The target was a halobacterial output domain-containing protein from Halobacteria, possibly a single domain of a longer chain. Its binding site combined strands near the C-terminus with neighbouring loops and helices.

Target sequence: MVISSEPAVDPADLLERAYDDAIVYGDIDGETVLHEGPVRILANGWVELPTDRLLSPDAVHHIDTQ

Starting binder, a 123-residue nanobody: QLQLVESGGGLVQPGGSLRLSCEASGFTVSTSLMGWYRQAPGKQRELVAFIDTSGGTPYADSVKGRFTISRDNAKNTVYLQMNSLRPEDTAIYYCAKLVITPTSSRIDFKMYWGKGTPVTVSS

Co-folded model of the target and the binder:
Amino acid sequence: MVISSEPAVDPADLLERAYDDAIVYGDIDGETVLHEGPVRILANGWVELPTDRLLSPDAVHHIDTQ
Amino acid sequence: QLQLVESGGGLVQPGGSLRLSCEASGFTVSTSLMGWYRQAPGKQRELVAFIDTSGGTPYADSVKGRFTISRDNAKNTVYLQMNSLRPEDTAIYYCAKLVITPTSSRIDFKMYWGKGTPVTVSS
């Protein structure tokens, strides 16, 4: 089997990147809003919020960056 | 076709050691966000250890200094070396892969889980 070298995510393009105006959702339907405002996605996939708060990636469903 | 197969769990006395293995197929471990979680009876699943794409290895505070996550790229396998085990480490241990998928305005997070390997620390 040929394993694709293309990641679904290019870590250099997403990780350690800051997003100024984001909404972090905990479910597909958007009923659970975990955070609204600045975020940074760390190299380990954890989501850093202001004041050094961290969200575990298993709590996050998706992030809207608009 | 993505698969995660854990092994190495079992019964061990307090102070003992175990090494868990997670053999991956359908993707390359060396370029993946992977880790170990555990779930004790009646409790929520919690992070134990994680390995990022740059080689960083964050650990839960409760296991720092006792557990070590590592990978063997040639075997496409992630390990969890557990030393100085305590009864509170008793849990089902799950190998996990995190996939982060970007679009122009949305970033999706998806966790893939193995079946789990039980660990019991008891005299």

Numbering runs sequentially along each chain, with no antibody scheme. All structures and effects on binding were computed, not measured. Each trial made replacements in the working design, the best binder up to that point.

## Trial 1: F109→Y

With F109→Y in CDR3, recognition of the target was predicted to improve. Both rings lay against target P57, V60 and I63, with the backbone paired to target H61. Tyrosine gave up target I41 and V47 but hydrogen-bonded to the backbone of target G45, probably the source of the gain. Y109 was carried forward.

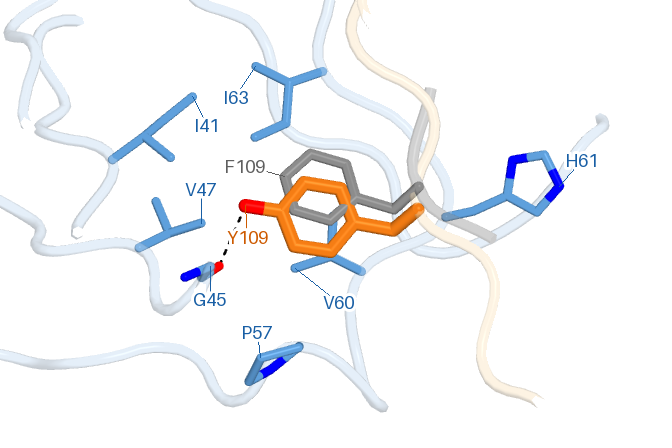
F109→Y (old side chain gray, new orange) with target I41, G45, V47, P57, V60, H61 and I63 in blue. In every panel, a dashed line is a polar contact in that particular model; the text counts only contacts that most of the models share.

## Trial 2: S105→H

Given S105→H in CDR3, the variant was expected to roughly equal the working design in binding. Either residue bonded to target T65 through its backbone, which may be why the side chain mattered little. Serine stayed.

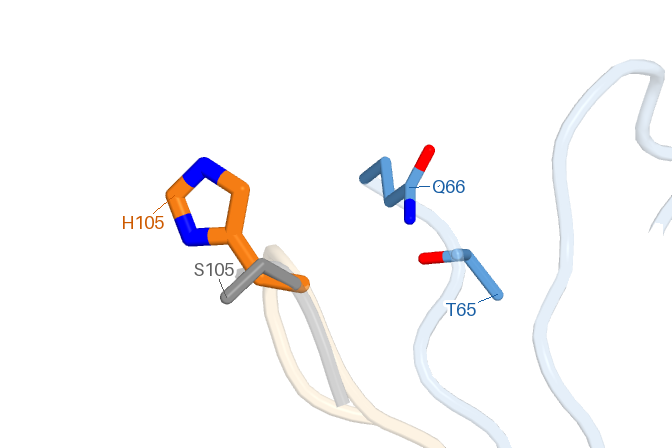
S105→H beside target T65 and Q66.

## Trial 3: L98→W and M111→N

The variant with L98→W and M111→N, both in CDR3, underperformed the working design in predicted binding. Tryptophan kept target P57 and reached D58, while asparagine largely lost methionine's contact with that aspartate. Binder W113 also left it, and gains including a salt bridge from binder R45 to target D58 apparently did not compensate. Neither replacement could be blamed alone.

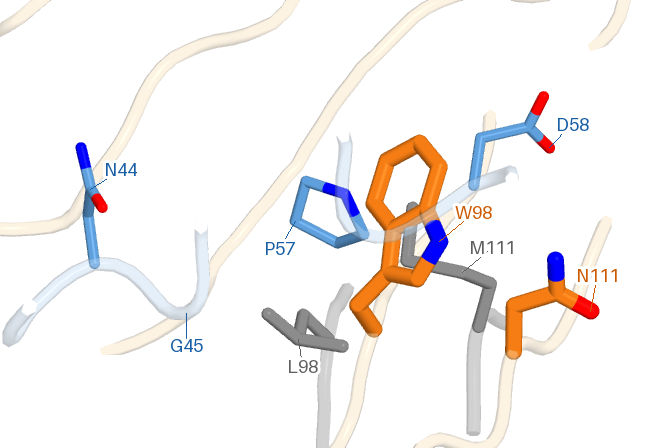
L98→W and M111→N with target N44, G45, P57 and D58.

## Trial 4: D52→K

In the model, D52→K in CDR2 made the binder far less sticky toward the target. Both residues rested against target N44, so the contacts did not explain the drop. Lysine's length or opposite charge may have been responsible.

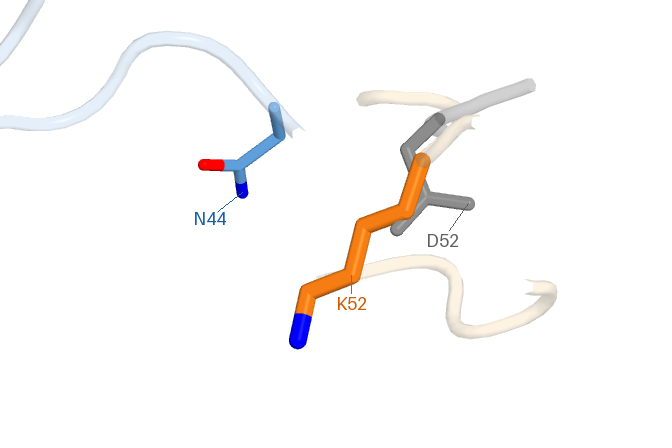
D52→K beside target N44.

## Trial 5: D108→H

With D108→H in CDR3, recognition was predicted to continue essentially unaltered. Aspartate had only grazed target H61 and H62, whereas histidine settled against H62, and binder R106 gained a salt bridge to target D64. The extra contacts brought no clear benefit, so D108 stayed.

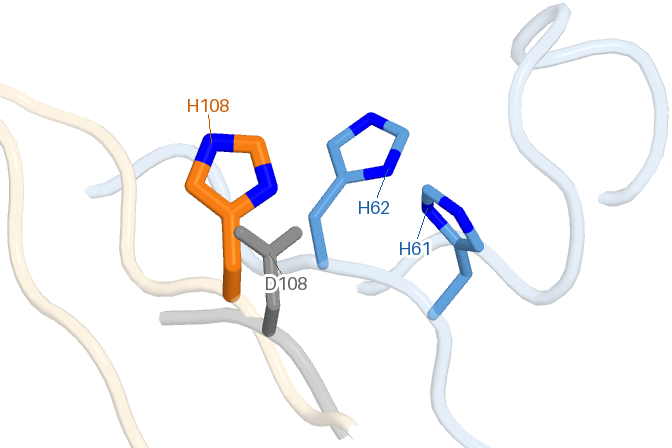
D108→H with target H61 and H62.

## Trial 6: P102→A

Given P102→A in CDR3, binding was expected to match the working design. Alanine preserved the contact with target L14, suggesting that a small nonpolar group sufficed there. Proline was retained.

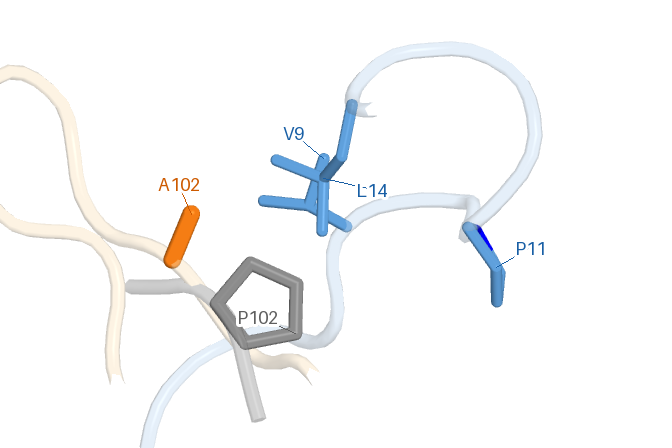
P102→A with target V9, P11 and L14.

## Trial 7: L98→W and R106→T

The CDR3 variant combining L98→W and R106→T fell far below the working design in predicted binding. The original residues had touched target P57 and H62 respectively, but the variant could not be placed reliably. Both trials containing W98 had lost ground, which cast suspicion on its bulk without isolating it.

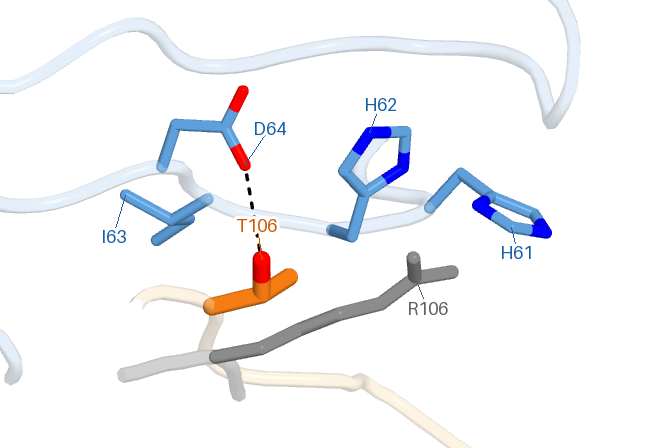
R106→T with target H61, H62, I63 and D64.

## Trial 8: S104→P

As modelled, S104→P in CDR3 rendered the binder stickier. Serine had made no consistent contact, while proline's backbone accepted a hydrogen bond from target T65. Binder P102 and I107 reached target L15, and I107 regained target I41, although binder W113 left target D58. Proline restricts backbone rotation and plausibly held the loop in a suitable shape. It joined the working design.

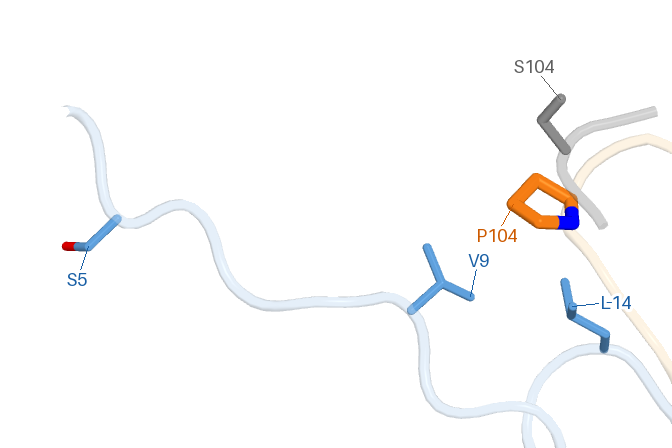
S104→P with target S5, V9 and L14.

## Trial 9: T103→Y

After T103→Y in CDR3, predicted recognition remained about the same. Both residues merely brushed target L14, so the larger ring seemed to find nothing useful. Binder P104 lost its bond to target T65 without evident cost. Threonine stayed.

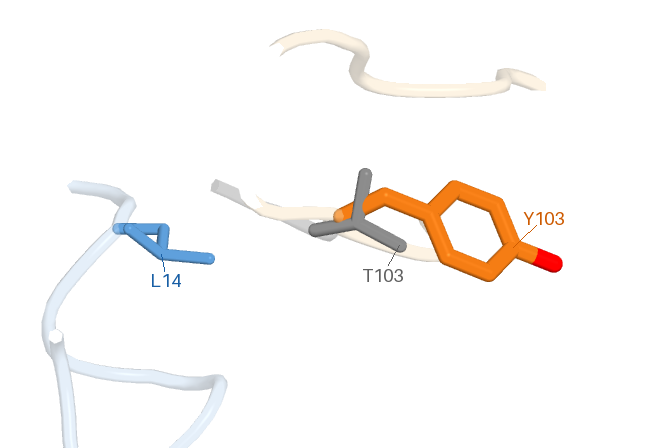
T103→Y beside target L14.

## Trial 10: Y109→R

Given Y109→R, the variant was expected to bind far more weakly than the working design. Arginine kept the hydrogen bonds to target G45 and H61 but lost P57 and I63, and binder I107 came away from target L15, Y19 and T65. A flexible, charged chain was apparently a poor substitute for a ring on this nonpolar patch.

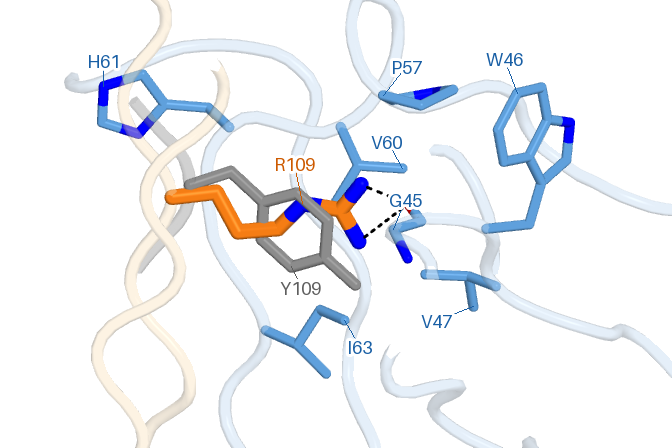
Y109→R with target G45, W46, V47, P57, V60, H61 and I63.

## Trial 11: D52→N and I107→N

The variant with D52→N in CDR2 and I107→N in CDR3 greatly underperformed in predicted binding and gave no dependable complex. D52 had touched target N44, and I107 had nestled among target L15, Y19, I41 and T65. A polar amide would probably suit that largely hydrophobic surface badly, but the two effects could not be separated.

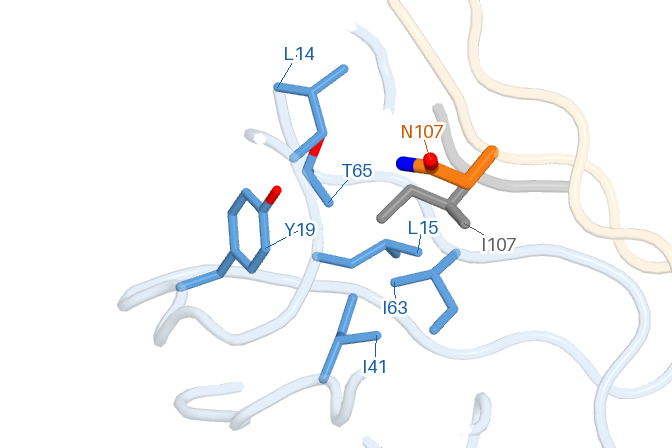
I107→N, overlaid on the earlier pose, with target L14, L15, Y19, I41, I63 and T65.

## Trial 12: P104→D

In the prediction, P104→D left the binder less sticky. The backbone bond to target T65 faded to a marginal contact, and binder I107 lost target L15. As with serine, a more flexible residue may have supported the loop less well.

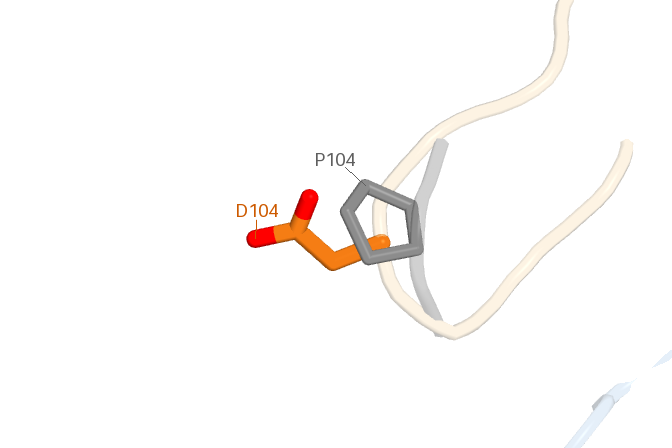
P104→D, with the old binder overlaid on the new pose.

## Trial 13: D52→E

With D52→E, recognition was predicted to deteriorate sharply. No trustworthy pose emerged to show what became of the contact with target N44. Glutamate kept the charge and lysine had reversed it, so extra length was a plausible shared problem.

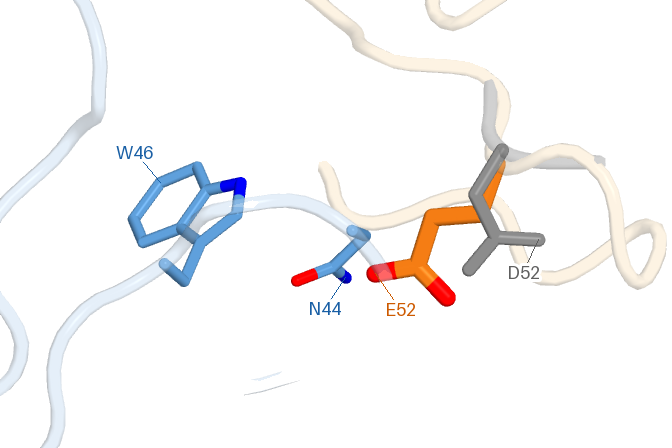
D52→E, overlaid on the earlier pose, with target N44 and W46.

## Trial 14: Y109→I

Given Y109→I, binding was expected to fall far short of the working design, and the variant's placement was uncertain. Isoleucine is hydrophobic but lacks both the flat ring and the hydroxyl that could reach target G45. Greasiness alone seemed insufficient.

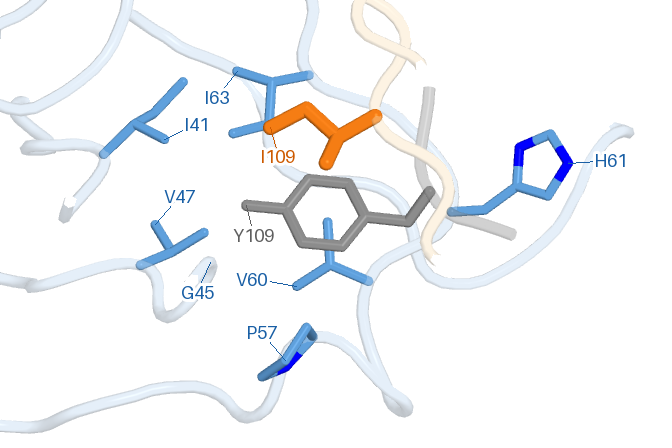
Y109→I with target I41, G45, V47, P57, V60, H61 and I63.

## Trial 15: F50→Y and P58→I

The CDR2 variant with F50→Y and P58→I outperformed the working design in predicted binding. Both old residues had only skimmed target N44 and W46. Y50 hydrogen-bonded to the backbone of target N44 and pressed against N44, W46 and P57, while binder I58 leaned on target W46. Either could have helped, and both were carried forward.

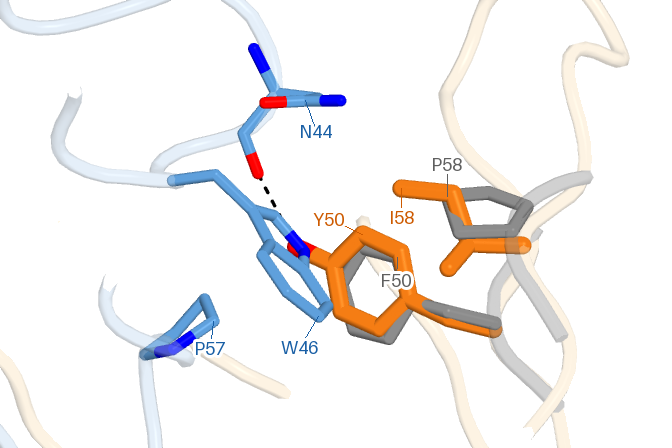
F50→Y and P58→I with target N44, W46 and P57.

## Trial 16: I100→L

As computed, I100→L in CDR3 made the binder stickier. Moving the side chain's branch point switched its contact from target L15 to G45, where the absence of a side chain may have let leucine fit closely. Binder Y109 added packing against target H61, though binder D52 lost target N44 and binder I107 lost target T65. L100 was kept.

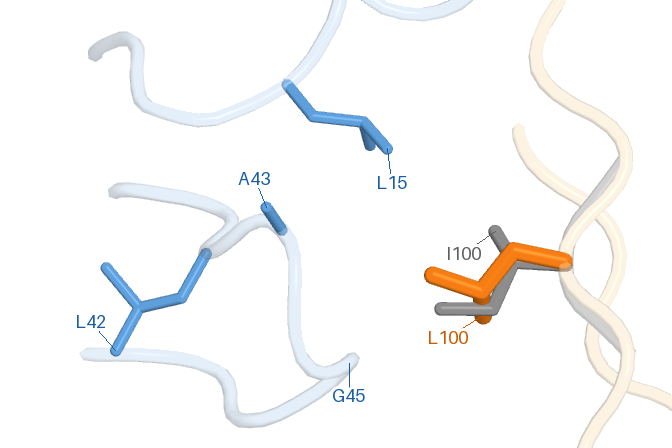
I100→L with target L15, L42, A43 and G45.

## Trial 17: P102→L and P104→G

With P102→L and P104→G, recognition was predicted to worsen greatly. L102 touched target V9 and L14 in place of P11, L14 and L15, and glycine lost the bond to target T65. The binder shifted, separating its Y50 from target W46 and its L100 from target G45. Removing both prolines probably loosened CDR3, though their shares were unknown.

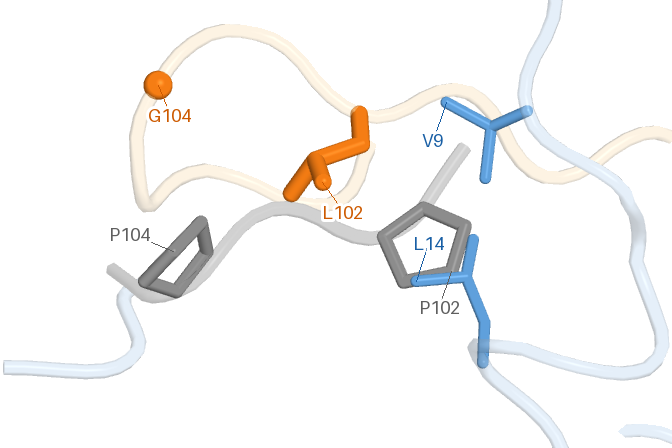
P102→L and P104→G, with the old binder overlaid on the new pose, near target V9 and L14.

## Trial 18: Y109→F

Given Y109→F, the variant was expected to trail the working design by a wide margin. The ring still met target P57, V60 and I63, but its bond to target G45 vanished, as did binder L100's contact there. A new hydrogen bond from binder Y37 to target D58 did not rescue it. Only a hydroxyl had been removed, which pointed to its importance as an anchor.

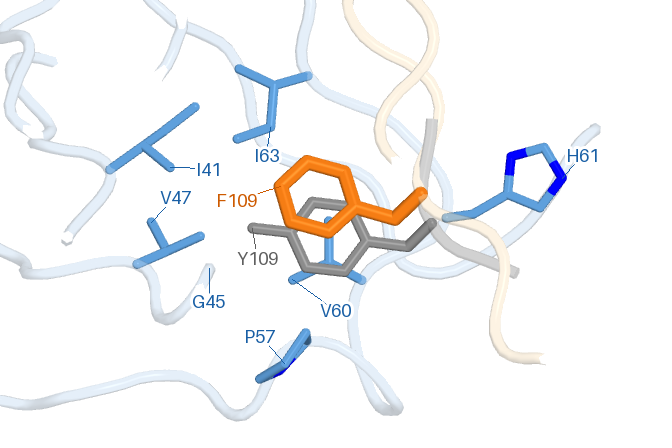
Y109→F with target I41, G45, V47, P57, V60, H61 and I63.

## What the predictions favored

The best design came from trial 16 and carried F50→Y, P58→I, I100→L, S104→P and F109→Y. It was predicted to bind far better than the start, with a confidently modelled interface.

Final sequence: QLQLVESGGGLVQPGGSLRLSCEASGFTVSTSLMGWYRQAPGKQRELVAYIDTSGGTIYADSVKGRFTISRDNAKNTVYLQMNSLRPEDTAIYYCAKLVLTPTPSRIDYKMYWGKGTPVTVSS

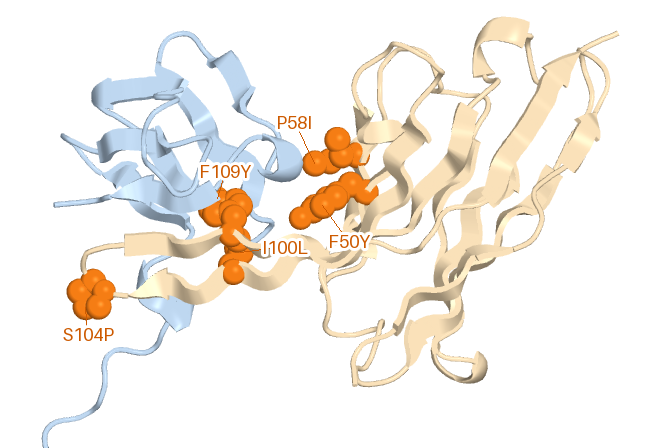
The final complex, with the target pale blue, the binder pale orange and side chains that differ from the start as orange spheres.

The predictions favored a CDR3 whose backbone at 105, 107 and 109 paired with target T65, I63 and H61. The clearest preference was tyrosine at binder 109, offering both a ring for the nonpolar patch and a hydroxyl for target G45. Around it, they favored leucine at 100 and rigid proline at 104, with hydrophobic I107 covering target L15 and I41. In CDR2, tyrosine at 50 together with isoleucine at 58 suited target N44 and W46.

The replacements tried singly at binder 102, 103, 105 and 108 made little predicted difference. The ones to avoid were lysine or glutamate in place of the short D52, aspartate at 104, and arginine, isoleucine or phenylalanine at 109. Tryptophan at 98, asparagine at 107 and glycine at 104 also looked unfavorable, but appeared only alongside other replacements.